Biochemist: The target is a DUF2147 domain-containing protein from Persicobacter: MKTFASALFLMFLSLSTFAQQSPFGKWRTVDDETGEEKAIVEIYESEGRMYGKIVEILLDDKSALCEACPGDKKDQPILGMVIIEGMEKKGAEWVNGQILKPENGKLYDGKIWREGDKLMVRGYLGFLYKTQIWHFVN

The starting design is a helical minibinder: MEEEEAKDILLEKLASDNLSKEERRAVILQLFKIGKEEGSDEGKYYRRIRKENPEKFKKQQELGIEWLREFLKKKGKSEEYIKELEKIIKEN

Structure prediction before any mutation:
């Protein structure tokens, strides 16, 4: 009695083209230490540069003002404020722009890139840096 | 990611009650090594701004010092402790 077991293992090589996920859309921001949800930021492109605008406040004070902001943003509503300005595309990353933190009115250089459902928002602090993680909404 | 975790560990070390003055200096120098690392985007940015825009560089360093001061204050460190760390930072 002869048994031929031909185990033809068909290895399906799926050619998956992984399109680079767009950083554009709405992102939920959180407090770095507590995880408290703070705002929804819409990341958009205008003239080949990245911008970000606060389109919803998740904290209790919906009418908060940026008291410490520089220039024409001083004492303006945080809702509707453009807080990411003029980032330039460098491969999968966006660089060479300005990131505003409304809580202290300070402007940071940095870079922004997407990893799945996370937006990595890195601000430079001289010899240090800090990375915030924003979470995809839509 | 590996560098961000190492940085966070070093920052927590600075908040430790057990560090000698020499150990605090060593941690600060290691943080500088990470932030100035040759070949990294962060190190390239640091060197470029320092060379090309010294006034912006000074402002950027003050952002880092201010952040560290607030971090250490939340951890209960004294003003004297924080001033000694700021002195080490300004030397580099």

Where do they meet?

Structural biologist: Along the target's strands around Lys106 to Lys111 and Arg122 to Thr131, including the loop at Gly126 and Phe127, and at its Glu33. All structures and binding outcomes here are computed, not measured.

Biochemist: Take D8G. The binder's Asp8, in helix 1, forms a salt bridge with the target's Lys130. Verdict?

Structural biologist: Predicted to be neutral. Glycine makes no lasting contact, so that bridge seems dispensable.

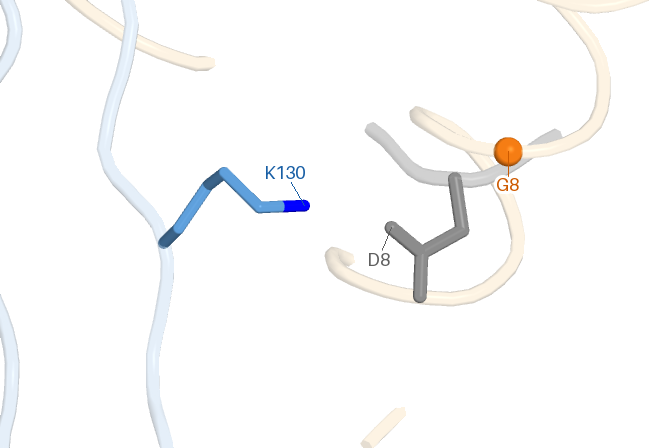
D8G beside target Lys130, with the old side chain gray, the new one orange and target residues blue. Dashes in these pictures mark polar contacts in a single prediction; the text follows the consensus of the predictions, so the two can differ.

Biochemist: The binder's Glu4 pairs with target Arg122, rests on Tyr129 and hydrogen-bonds to Thr131. How does E4D stack up against the baseline?

Structural biologist: Roughly level in predicted binding. The shorter acid keeps Arg122 and Tyr129, and a new hydrogen bond to Tyr129 may offset losing Thr131.

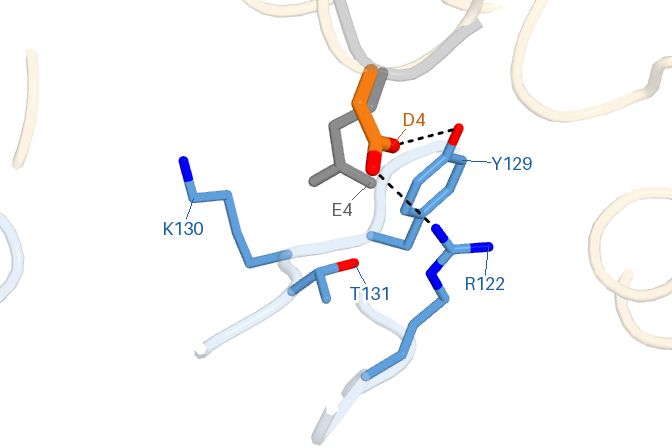
E4D with target Arg122, Tyr129, Lys130 and Thr131.

Biochemist: Our Lys7 lies against target Tyr129 and hydrogen-bonds to its backbone, near the positive Lys130. True or false: K7R strengthens binding.

Structural biologist: False; predicted binding is essentially unchanged. Arginine shifts onto Leu128 but keeps both the backbone bond and the like-charge neighbor, probably an even trade.

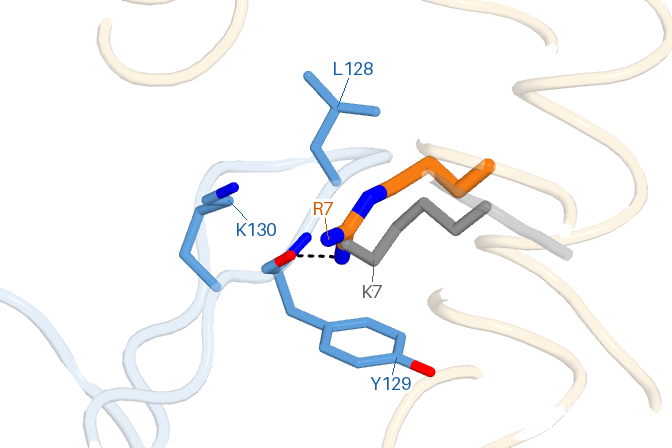
K7R with target Leu128, Tyr129 and Lys130.

Biochemist: In helix 4, Gln61 hydrogen-bonds to the backbone of target Phe127. What do you expect of Q61N?

Structural biologist: Probably unchanged binding. The shorter amide makes the same bond.

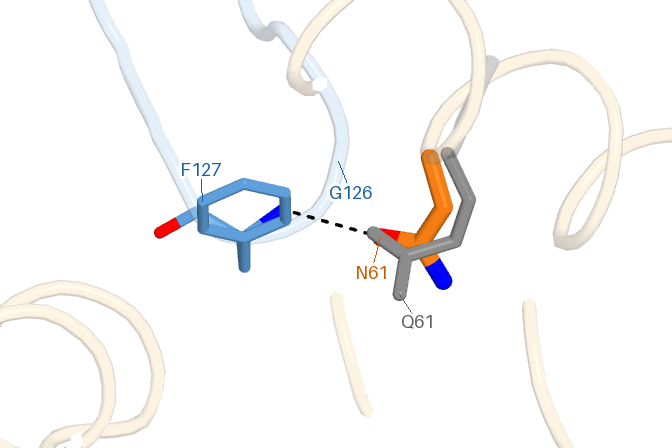
Q61N with target Gly126 and Phe127.

Biochemist: The binder's Met1 only grazes target Glu115. Verdict on M1Q?

Structural biologist: Neutral, by prediction. Glutamine finds no stable partner, and this terminus likely contributes little.

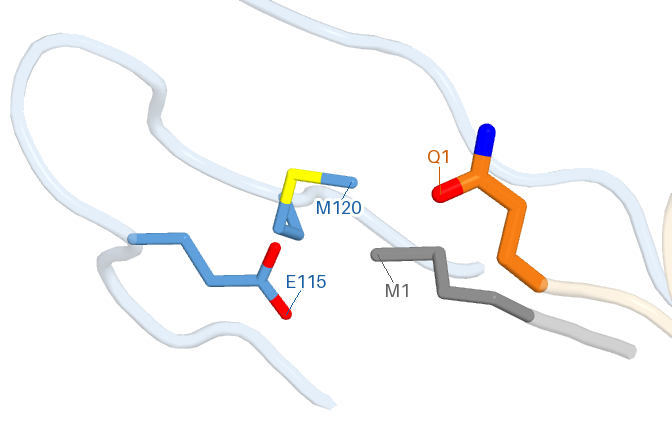
M1Q with target Glu115 and Met120.

Biochemist: Glu66, in helix 4, forms a salt bridge with target Lys106. How does E66P compare?

Structural biologist: Far behind the baseline in predicted binding. The bridge goes, as does our Gln61's bond to Phe127. Proline lacks a backbone NH, so it probably also distorts this interface helix.

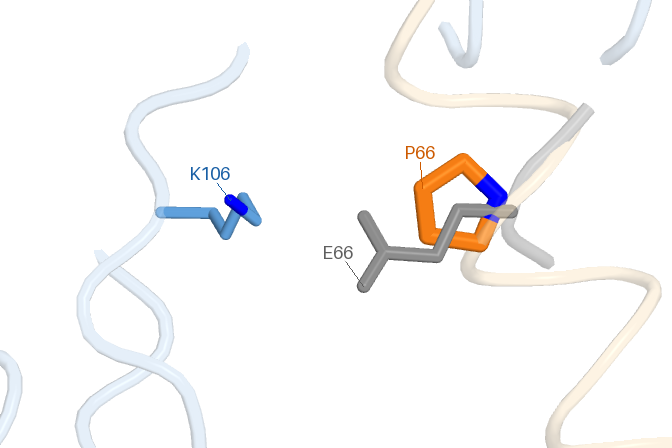
E66P with target Lys106.

Biochemist: In helix 3, Glu42 pairs with target Lys111 and Arg122 and touches Tyr124 and Tyr129. True or false: E42I strengthens binding.

Structural biologist: False; computed binding hardly moves. Isoleucine gives up the salt bridges but nestles against Tyr124, Phe127, Leu128 and Tyr129, so hydrophobic contact may compensate.

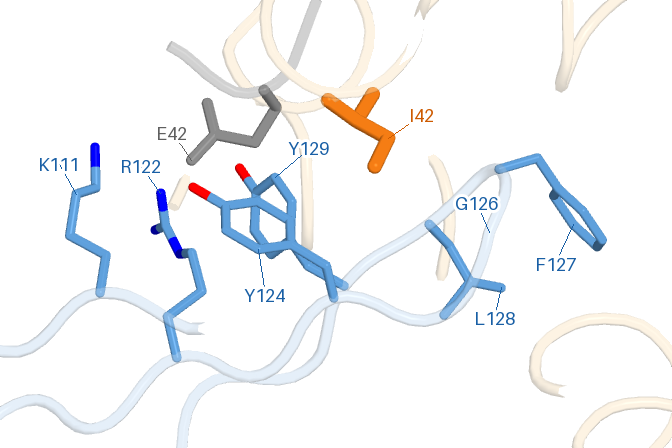
E42I with target Lys111, Arg122, Tyr124 and Gly126 through Tyr129.

Biochemist: Back in helix 1, Glu3 just brushes target Tyr129. What is expected from E3Y?

Structural biologist: Probably improved binding, and this mutant becomes the baseline. Tyr3 packs against Tyr129 and hydrogen-bonds to its backbone. A ring with a hydroxyl seems to suit this strand, even though our Glu4 loses its bridge to Arg122.

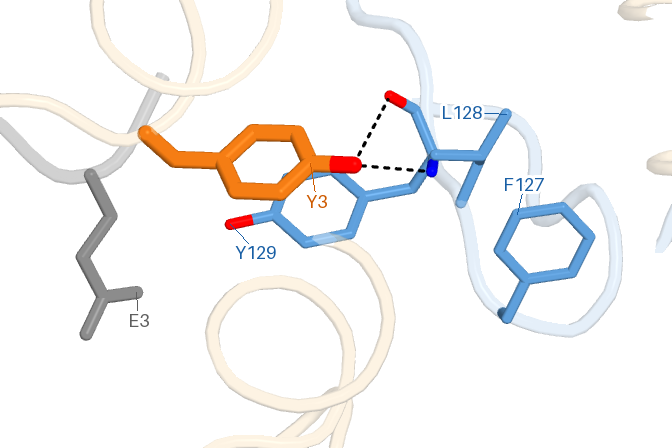
E3Y with target Phe127, Leu128 and Tyr129.

Biochemist: Now Y3F with R48L. Our Tyr3 has that hold on Tyr129, while Arg48 in helix 3 has no steady target partner. Verdict?

Structural biologist: Strongly detrimental, as modelled. Phe3 hardly reaches Tyr129, and Leu48 also stays clear of the target. The missing hydroxyl may have anchored the ring, but R48L could matter too, perhaps through the binder's own fold.

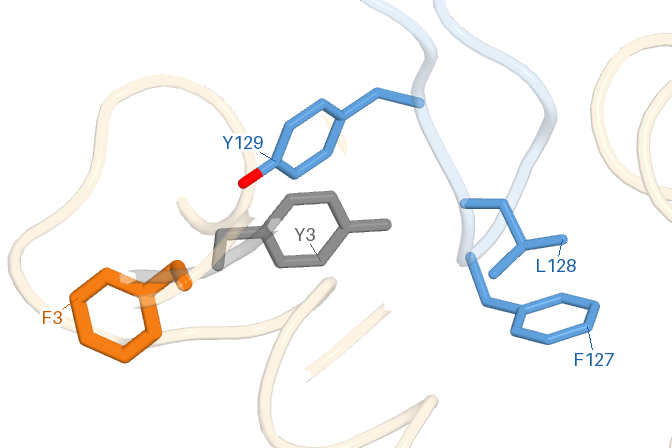
Y3F with target Phe127, Leu128 and Tyr129.

Biochemist: Consider E42Y with I65Y. Our Glu42 still bridges to Lys111 and Arg122, and Ile65 in helix 4 skims target Phe127. How does this mutant stack up?

Structural biologist: Behind the baseline in predicted binding. Tyr42 contacts Tyr124 and Tyr129 and bonds to Gly126's backbone. Tyr65 settles on Phe127, which our Tyr46 leaves. Isoleucine shed the same salt bridges without penalty, so crowding by the added rings is plausible, though neither swap can be singled out.

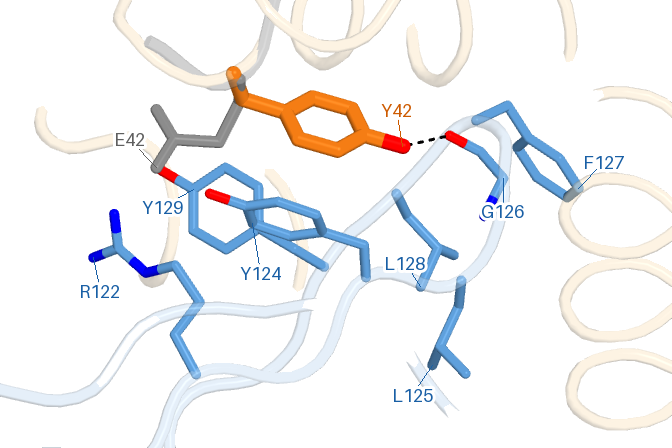
E42Y with target Arg122 and Tyr124 through Tyr129.

Biochemist: Next, Y3K with Y45E. Tyr3 holds target Tyr129; Tyr45, in helix 3, hydrogen-bonds to target Asp109 and leans on it and Tyr124. True or false: these strengthen binding.

Structural biologist: False; predicted binding gets weaker. Lys3 scarcely meets Tyr129, and Glu45 keeps Tyr124 but puts negative charge beside Asp109. Lost packing, repulsion or both could be responsible.

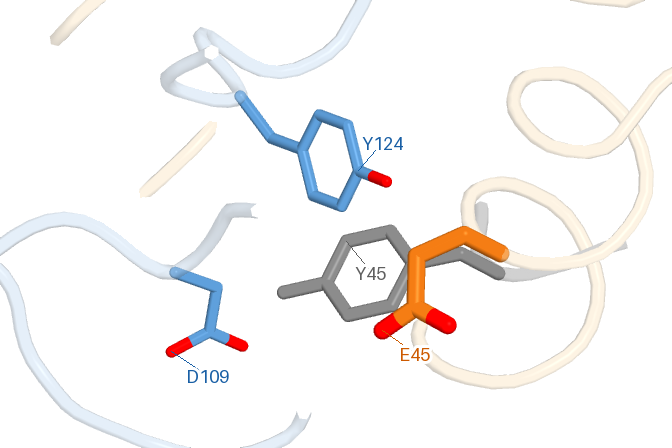
Y45E with target Asp109 and Tyr124.

Biochemist: Ile89, in helix 5, sits against target Phe127. What is the expected outcome of I89M?

Structural biologist: Probably no change in binding. Methionine covers the same ring, so either hydrophobic side chain seems adequate.

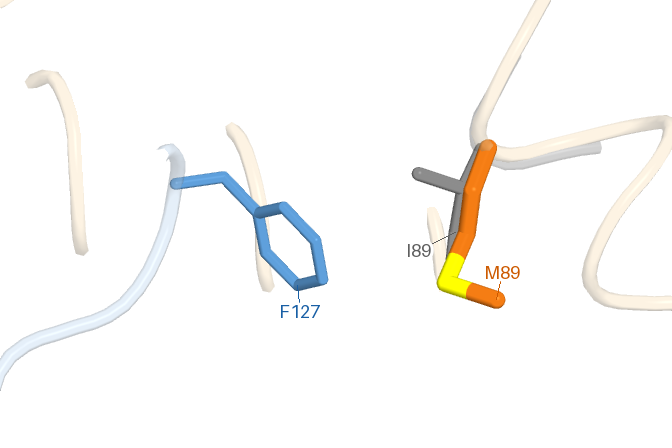
I89M with target Phe127.

Biochemist: Our Glu66 still pairs with target Lys106. Verdict on E66R?

Structural biologist: Predicted to be detrimental. Arginine places positive charge beside Lys106, likely turning attraction into repulsion. It suits a helix well, so this result suggests the charge matters apart from any distortion by proline.

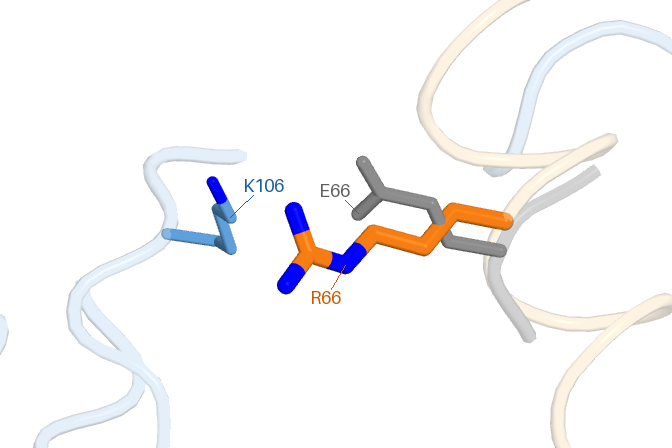
E66R with target Lys106.

Biochemist: Take Y45R with Q60D. Our Tyr45 contacts Asp109 and Tyr124, and Gln60 in helix 4 shares a backbone-to-backbone hydrogen bond with target Gly126. How does the pair compare?

Structural biologist: Ahead in predicted binding, so both swaps enter the baseline. Arg45 forms a salt bridge with Asp109 and stays on Tyr124. Asp60 keeps the backbone bond, although its charge lies near Asp109. The new bridge is a plausible reason, consistent with the Glu45 mutant, but neither swap appears alone.

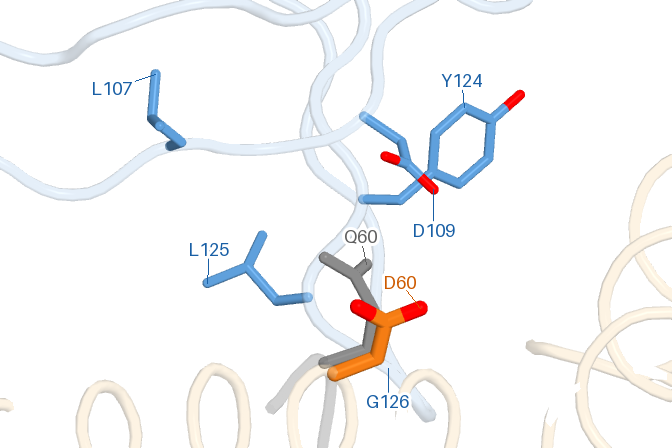
Q60D with target Leu107, Asp109, Tyr124, Leu125 and Gly126.

Biochemist: Now A15G with Q61N. Ala15, in helix 1, has no lasting target contact; Gln61 now lies against Gly126 and Phe127 and bonds to Phe127's backbone. True or false: this strengthens binding.

Structural biologist: False; modelled binding stays about the same. Gly15 remains off the interface. Asn61 lets go of Gly126 but keeps its hold on Phe127, which apparently suffices.

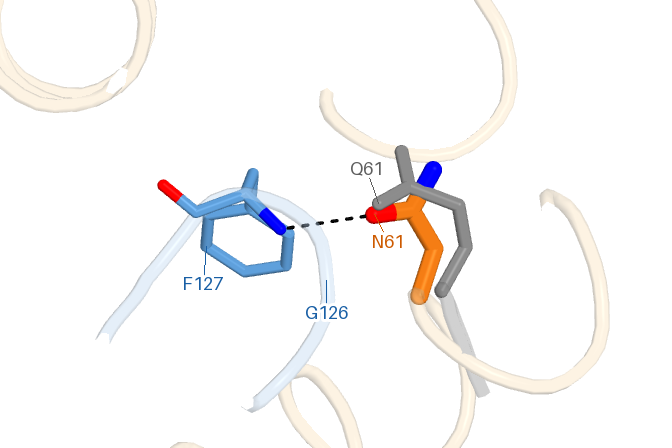
Q61N with target Gly126 and Phe127.

Biochemist: What do you expect of Y3K with K7Q? Our Tyr3 and Lys7 both bond to the backbone of target Tyr129, with Tyr3 against its ring and Lys7 against Leu128.

Structural biologist: Probably diminished binding. Gln7 preserves the lysine's contacts, while Lys3 again largely loses Tyr129. That points to position 3, though the pairing leaves room for doubt.

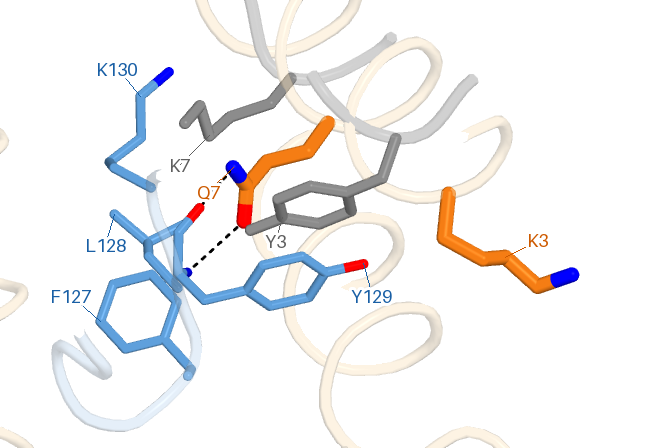
K7Q and Y3K with target Phe127 through Lys130.

Biochemist: Which design comes out best overall?

Structural biologist: The one carrying E3Y, Y45R and Q60D, predicted to bind far better than the start, with a confidently modelled interface: MEYEEAKDILLEKLASDNLSKEERRAVILQLFKIGKEEGSDEGKRYRRIRKENPEKFKKDQELGIEWLREFLKKKGKSEEYIKELEKIIKEN

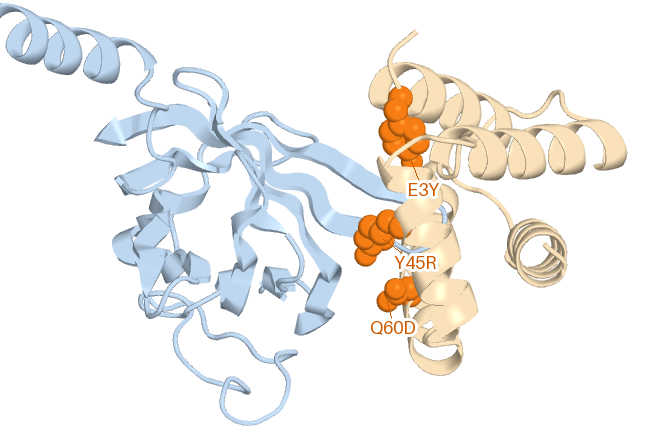
The final complex, with the target pale blue, the binder pale orange and side chains that differ from the start as orange spheres.

Biochemist: So what does this target want from a binder?

Structural biologist: The predictions favor tyrosine at binder position 3, against target Tyr129 and its backbone, and an acid at 66, facing Lys106. They also favor arginine at 45, opposite Asp109, though only seen alongside Asp60.

The target's Phe127 is surrounded by our Phe32, Tyr46, Gln61 and Ile89, while our Leu63 covers Tyr108 and our Trp67 covers Leu125 and Leu128; of these, only 61 and 89 are varied. Either amide serves at 61, isoleucine or methionine at 89, glutamate or isoleucine at 42, and lysine or arginine at 7.

The predictions argue against proline or positive charge at 66. Less firmly, since the swaps come in pairs, they disfavor replacing Tyr3, putting an acid at 45, or adding tyrosines at both 42 and 65.